Mutating an antibody Fv against a DUF3037 protein

The surface this antibody covered on its target, a DUF3037 domain-containing protein from Bacteroidota, was made of strands, helices and neighboring loops. It mixed hydrophobic side chains with polar and charged ones, including several loop aspartates. All structures and binding effects below were model predictions, and experiments could tell a different story.

Target sequence: MPEKTLYEYAVVRLVPRVEREEFINVGVALYCRKNRFANVLFHIDETRAHLLCPDVDLEMIRKHLESFVKICVGDKDGGKLATLDLTERFRWLTANRSTVIQCSPVHPGLCNDPAVTLQLLFEKLVL

Starting Fv: VH: QVQLQESGPGLVKPSETLSLTCTVSGFSVIINFWHWVRQAPGKGLEWLGVIFSKAHTYYNTPFTSRLTISVDTSKNQFSLKLSSVTAADTAVYYCARNRLLHFSHWGQGTLVTVSS VL: EIVLTQSPDFQSVTPKEKVTITCRASQSVDSLLHWYQQKPDQSPKLLIKHASTLASGIPSRFSGSGSGTDFTLTINSLEAEDAATYYCQQLYGSRSTFGQGTKLEIK

The predicted pose of the binder on its target:
């Protein structure tokens, strides 16, 4: 069997009112240096989001999450941050911030396939 | 809701490049995993490859040297190019959406015939 | 490469009977094994996801079981519209494979 490789992941959180520190999980970002892998999956449960904050602007939130994806994968439309190398993009995206979109602490693990691992973590932690 | 539709030429000459496009509606192509599968007449399903997040691709081993899968986010499409085709590449070609490690949506398929 | 071997390749069955189709993987795929139905000139249709979870809109006469290397699709009371070809698929790694297919016909 092929040897497992080290990966890092963070949960992406929607924090509609930062001062209250209440959140729902809306995504998982995963990074694997050996495979040169960085990617993120998102899902917003609109019912849970509105229960947490009736006035939440889900369209603004979706735009932020799309920017998160573009930076993560290094897309041209991701601006200057997307031009950073893979590791720098992941570190920037998962850095501690007091914003409406935040990440959990970064968690290490071992995987055979980072794309499969990302999908399994996303199912477990977001869905 | 989410719909996939294959398009492209139905006839390709031997040694040329087969080129197909899958148009995705109801969902953004930059998210999730997008696959190509084919089925030769009277034969079973054969997985060709996957692309996700515009940049990451995996191909079935026999096709690694001939297959390219790519994404065009402005048109919300993903595409397949298979070079140096022969009669063995005659098949119905399907695009498929992978969500959570199963194929949740399939296109209706398009027959491509490789013939002189 | 993970090879999936289905059994049988073909089966002629009587309506209302129980039908069992097996899929054996060359190595463990955990529960990341799926079943599809394909009727002539149609796209494959998802029946069972993740070994045992019924897909939306699929009749309860269909069920799936197994994990690791050995998987089973069961049709408890066959109906005429169930005549089709059935495929198992693994998505354990980024490179998927399909079984060779099992064709069911009605006697």
């Amino acid at each position: 069997m092929p040897e497992k490789t080290l990966y890092e992941y963070a949960v992406v959180r929607l924090v509609p009112r930062v001062e209250r520190e209440e959140f729902i999980n809306v995504g998982v970002a995963l990074y694997c240096r050996k495979n040169r892998f960085a990617n993120v999956l998102f899902h917003i449960d609109e019912t849970r989001a509105h229960l947490l904050c009736p006035d939440v602007d889900l369209e603004m939130i979706r735009k932020h999450l799309e920017s998160f994806v573009k930076i993560c994968v290094g897309d041209k439309d991701g601006g200057k941050l997307a031009t950073l190398d893979l590791t720098e993009r992941f570190r920037w995206l998962t850095a501690n911030r007091s914003t409406v979109i935040q990440c959990s602490p970064v968690h290490p693990g071992l995987c055979n396939d980072p794309a499969v691992t990302l999908q399994l973590l996303f199912e477990k932690l977001v869905l | 809701q989410v719909q996939l539709q294959e398009s492209g030429p139905g006839l390709v000459k031997p040694s040329e490049t087969l080129s197909l496009t899958c148009t995705v509606s109801g969902f953004s192509v930059i998210i999730n995993f997008w696959h190509w599968v084919r089925q030769a007449p009277g034969k079973g399903l054969e997985w060709l490859g996957v692309i996700f997040s515009k940049a990451h691709t995996y191909y079935n081993t026999p096709f690694t040297s001939r297959l390219t899968i790519s994404v065009d986010t402005s048109k919300n499409q993903f595409s397949l190019k298979l070079s140096s085709v022969t009669a063995a590449d005659t098949a119905v070609y399907y695009c498929a959406r992978n969500r959570l490690l199963h194929f949740s949506h399939w296109g209706q398929g398009t027959l491509v015939t490789v013939s002189s | 490469e993970i090879v999936l071997t289905q059994s049988p390749d073909f089966q002629s069955v009587t309506p209302k009977e129980k039908v069992t189709i097996t899929c054996r993987a060359s190595q463990s795929v955990d529960s990341l094994l799926h079943w599809y139905q394909q009727k002539p000139d149609q796209s494959p249709k998802l029946l069972i996801k993740h070994a045992s979870t019924l897909a939306s809109g699929i009749p309860s006469r269909f069920s799936g079981s197994g994990s690791g290397t050995d998987f089973t699709l069961t049709i408890n009371s066959l109906e005429a519209e169930d005549a089709a070809t059935y495929y198992c698929q693994q998505l354990y790694g980024s490179r998927s494979t399909f079984g060779q297919g099992t064709k069911l016909e009605i006697k």

H: and L: mark the antibody's heavy and light chains, and target residues have no prefix. Numbering is sequential along each chain and follows no antibody scheme. Each mutant was made from, and compared with, the working design, meaning the best one so far.

The variant with L to I at position H:100, modelled with the target, was seemingly a far stronger binder. This CDR-H3 residue lay against E123 and L127 both before and after. With the partners unchanged, isoleucine's branching near the backbone may simply have fitted better or steadied the loop. It became the working design.

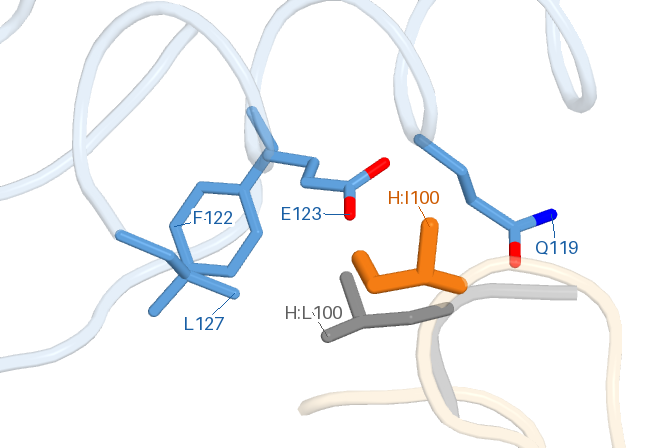
L to I at H:100 near Q119, F122, E123 and L127, with the old side chain gray, the new one orange and target residues blue. These views use one predicted model apiece and draw its polar contacts as dashes; the text counts only contacts that most of the models share.

If I had to sum up the prediction for N to H at position H:98 in a word, it'd be worse. Both side chains hydrogen-bonded to Q119 from CDR-H3, but H:L101 lost its contact with V116. The larger ring may have nudged the loop, and asparagine stayed.

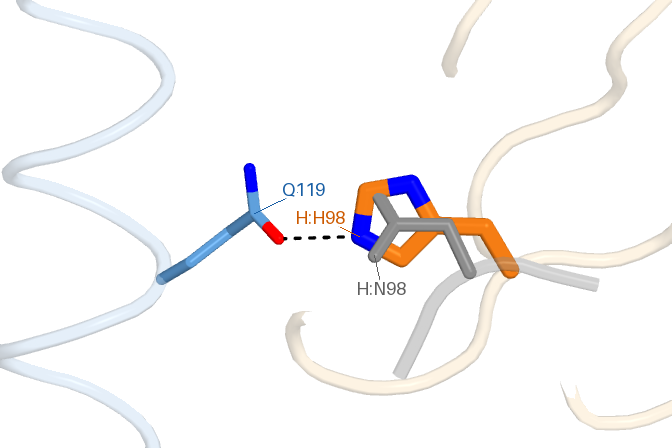
N to H at H:98, beside target Q119.

Our model estimated that H to L at position H:56 left binding about the same. This CDR-H2 residue traded V73 for F37, while H:F52 picked up L41 and L118 and H:I100 reached Q119. The extra packing brought no clear benefit, and histidine was retained.

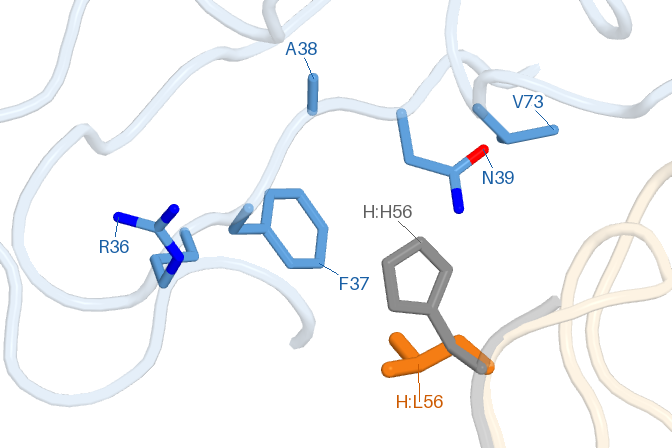
H to L at H:56, with target F37, N39 and V73.

With I to M at position H:100, the binder was predicted to fall far below the working design. Isoleucine had rested on E123 and L127, whereas the mutant could not be placed reliably, leaving no contacts to interpret. Together with the leucine result, this suggested that shape mattered beyond hydrophobicity. Isoleucine stayed.

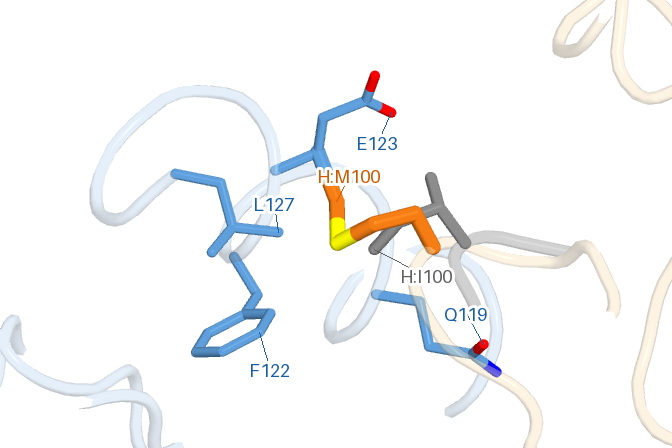
I to M at H:100, with target Q119, F122, E123 and L127.

Our calculations indicated that G to T at position L:93 favored complex formation. Either residue only grazed D113 and V116, so the contacts did not explain the gain. Threonine allows less backbone freedom than glycine and may have steadied CDR-L3. The mutation was carried forward.

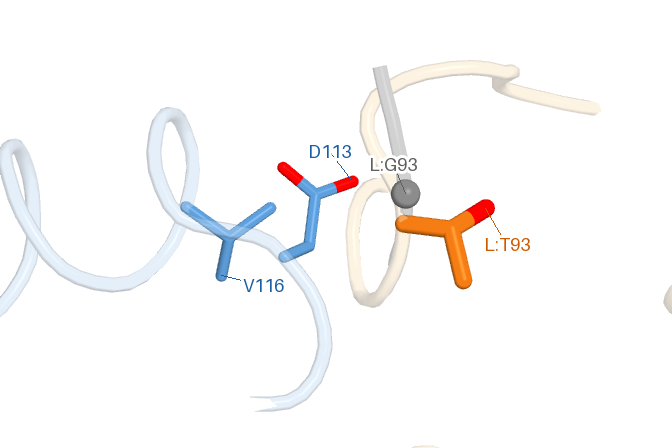
G to T at L:93, near target D113 and V116.

The modelled variant with S to D at position L:94 looked like a far weaker binder. This CDR-L3 serine had held D113 through backbone and side-chain hydrogen bonds. Aspartate lost both and put a negative charge beside another, probably causing repulsion. A new contact between H:I31 and F42 did not compensate, and the mutant was dropped.

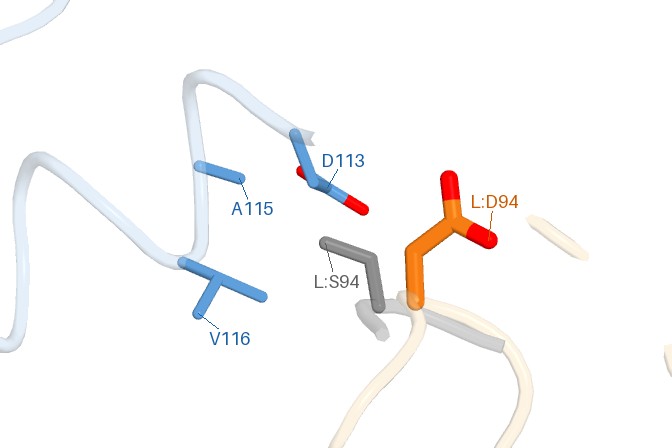
S to D at L:94, with target D113, A115 and V116.

In a word, the predicted effect of R to L at position H:99 was neutral. The CDR-H3 arginine had only brushed the target's H43 and L127, and leucine found no stable partner, so there was apparently little to lose. Arginine remained.

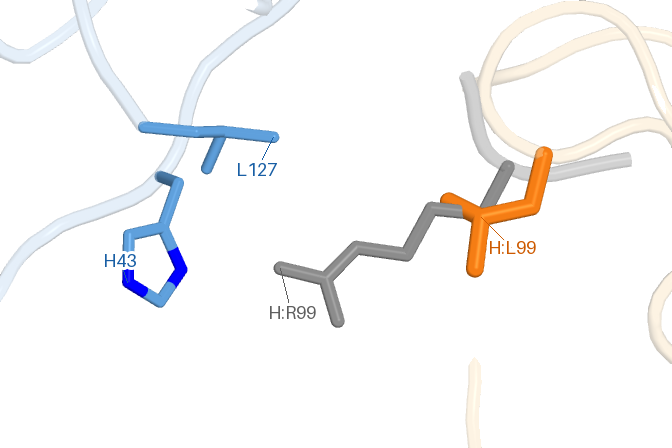
R to L at H:99, near target H43 and L127.

By our model's estimate, K to A at position H:54 hardly changed binding. Alanine gave up the CDR-H2 lysine's packing and salt bridge with D75, while L:Y92 gained a hydrogen bond to N112. Either these changes offset each other or the bridge was worth little, as is common when water competes for the charges. Lysine was kept.

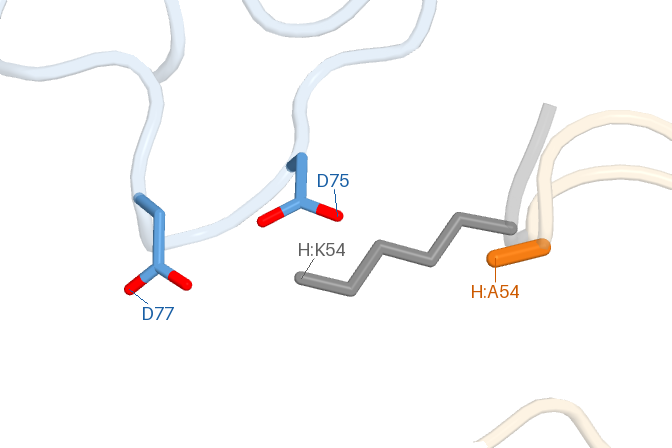
K to A at H:54, near target D75 and D77.

With R to T at position H:99, the binder roughly matched the working design in the predictions. Faint contact with H43 and L127 gave way to faint contact with Q119. As with leucine, the positive charge seemed dispensable, and the working design was unchanged.

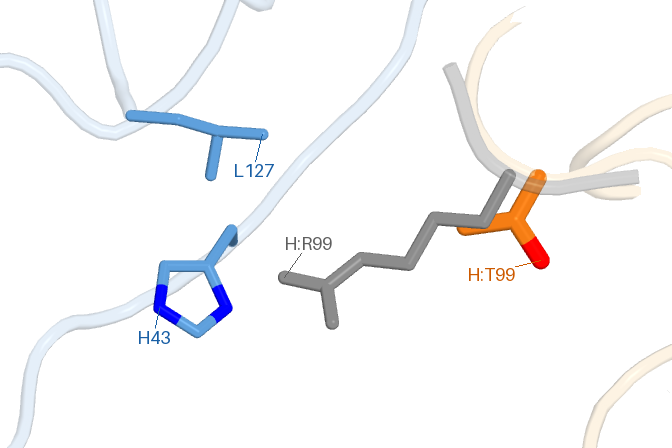
R to T at H:99, near target H43 and L127.

The calculations showed F to Q at position H:52 favoring the complex. The CDR-H2 phenylalanine had packed against F37 and A115, whereas glutamine only skimmed those residues and N39, and H:S53 lost contact with V73. Reduced packing did not explain an improvement, though an amide may have suited the polar neighborhood of N39. Glutamine joined the working design.

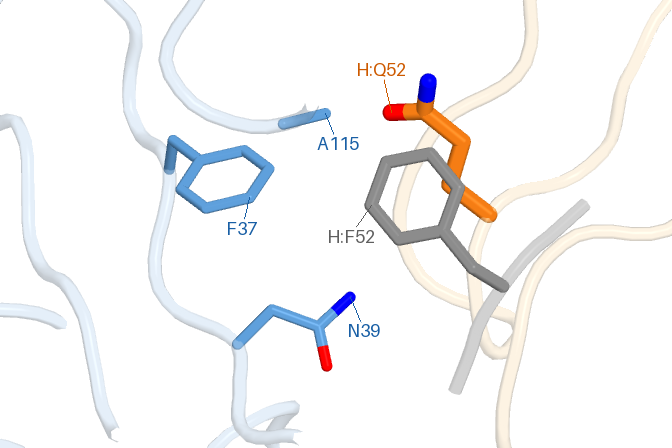
F to Q at H:52, with target F37, N39 and A115.

Modelled on the target, the variant with F to L at position H:33 appeared to bind far more weakly. This CDR-H1 residue kept Q119 but exchanged A115 for L41. Elsewhere, H:I31 reached E66, H:Y58 reached A115, and H:H56 hydrogen-bonded to the A38 backbone. These additions apparently could not replace the broad aromatic ring, so phenylalanine stayed.

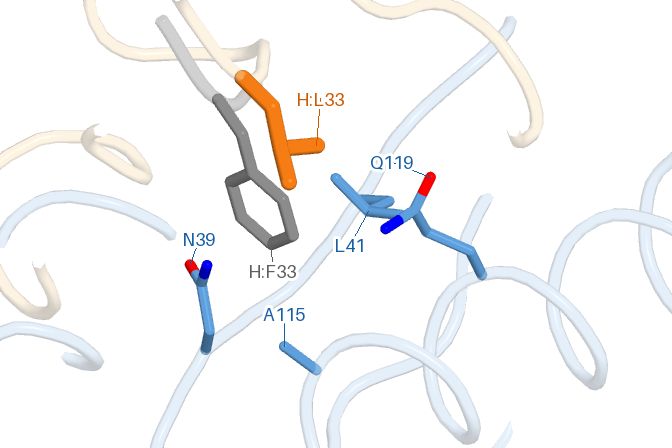
F to L at H:33, with target N39, L41, A115 and Q119.

My short verdict on the prediction for I to K at position H:30 would be much worse. The CDR-H1 isoleucine had leaned on K70 and D75. Lysine formed a salt bridge with E66 but came close to the positive K70, and H:S53 lost its hydrogen bond to N39. Repulsion and lost packing plausibly outweighed the bridge, and the mutant was set aside.

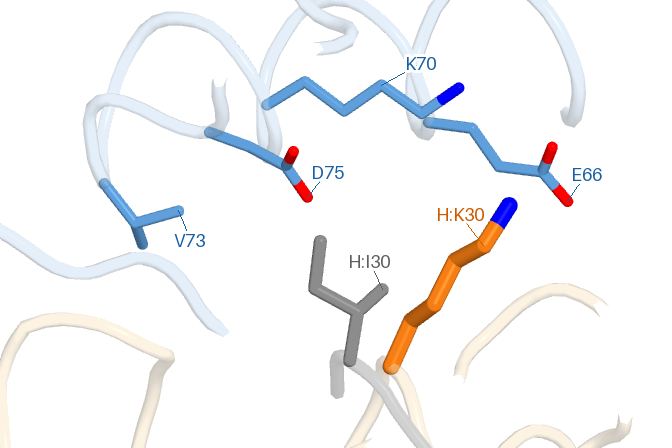
I to K at H:30, with target E66, K70, V73 and D75.

Our model estimated that S to F at position H:53 diminished binding. The CDR-H2 serine's hydrogen bond to N39 was replaced by packing against D75, while H:F33 gained L41 and H:K54 gained V73. A bulky nonpolar ring was probably a poor partner for that acidic loop residue. Serine stayed.

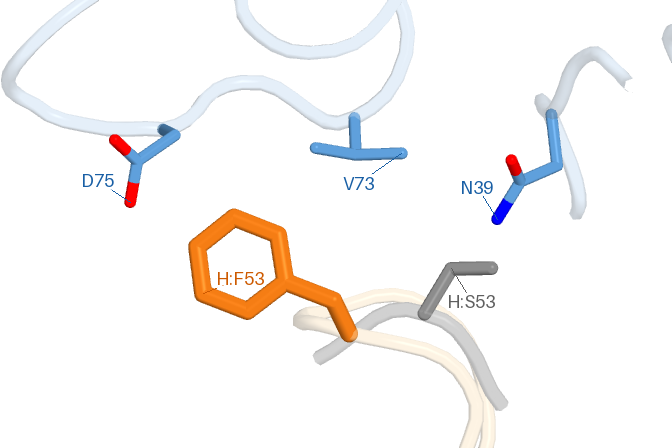
S to F at H:53, with target N39, V73 and D75.

With I to G at position H:31, the binder was predicted to outperform the working design. Isoleucine had packed against F42, while glycine sat lightly by V40, L41 and V69. Around it, H:I30 gained E66, H:F33 gained L41 and H:S53 gained V73. The hydrogen bond from H:S53 to N39, the bridge from H:K54 to D75 and the contact of H:I100 with E123 all disappeared. Removing bulk may have let CDR-H1 settle differently, and glycine was carried forward.

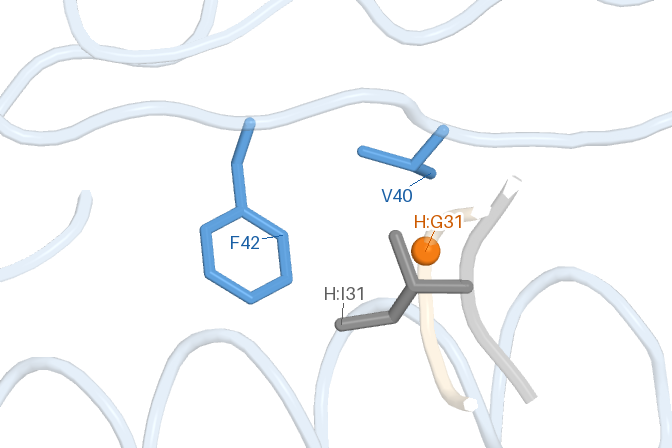
I to G at H:31, near target V40 and F42.

Our calculations indicated that L to I at position H:101 was about neutral toward complex formation. Both isomers packed against V116, Q119 and L120 from CDR-H3 and made a backbone hydrogen bond to Q119, which probably explained the tolerance. L:L32 also gained contact with L120, but the mutation was not adopted.

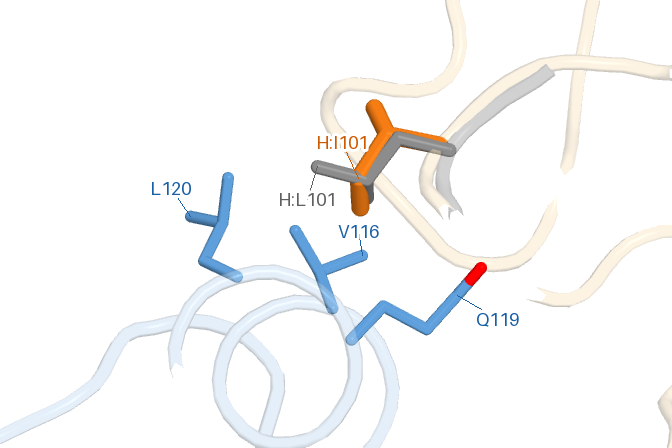
L to I at H:101, with target V116, Q119 and L120.

The variant with T to R at position L:93 was, as modelled, seemingly no different as a binder. Arginine added glancing contacts with P2 and N112 to those with D113 and V116. That fitted the idea that replacing glycine mattered more than the particular side chain. Threonine stayed.

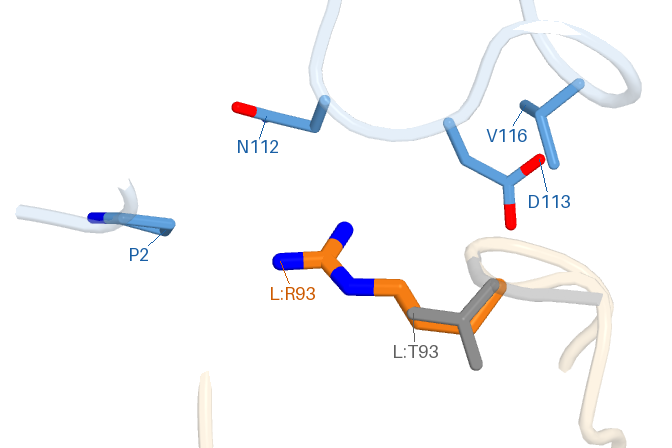
T to R at L:93, with target P2, N112, D113 and V116.

The best design overall combined L to I at H:100, G to T at L:93, F to Q at H:52 and I to G at H:31. It was predicted to be far better than the start, with a confidently modelled interface.

Final Fv: VH: QVQLQESGPGLVKPSETLSLTCTVSGFSVIGNFWHWVRQAPGKGLEWLGVIQSKAHTYYNTPFTSRLTISVDTSKNQFSLKLSSVTAADTAVYYCARNRILHFSHWGQGTLVTVSS VL: EIVLTQSPDFQSVTPKEKVTITCRASQSVDSLLHWYQQKPDQSPKLLIKHASTLASGIPSRFSGSGSGTDFTLTINSLEAEDAATYYCQQLYTSRSTFGQGTKLEIK

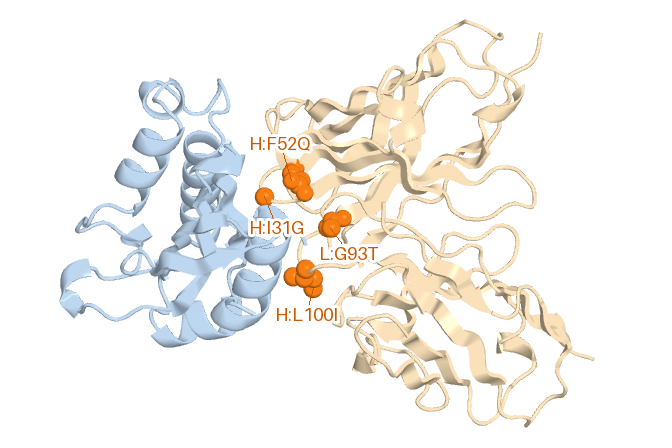
The final complex, with the target pale blue, the binder pale orange and side chains that differ from the start as orange spheres.

Overall, the predictions favored branched hydrophobic residues against the target stretch from V116 to L127: isoleucine at H:100, and leucine or isoleucine at H:101. In the final model, both backbones and H:N98 hydrogen-bonded to Q119. They also favored phenylalanine at H:33 against L41, A115 and Q119, isoleucine at H:30 against E66, V69 and K70, and serine at L:94 to pair with D113.

Less bulk was preferred near the strands, with glycine at H:31, serine at H:53 and glutamine at H:52, which ended with a backbone hydrogen bond to N39. Threonine or arginine served at L:93, while H:54, H:56 and H:99 tolerated the replacements tried. The changes to avoid, by these predictions, were like charges beside D113 or K70, methionine at H:100, leucine in place of the H:33 ring, and rings at H:53 or H:98.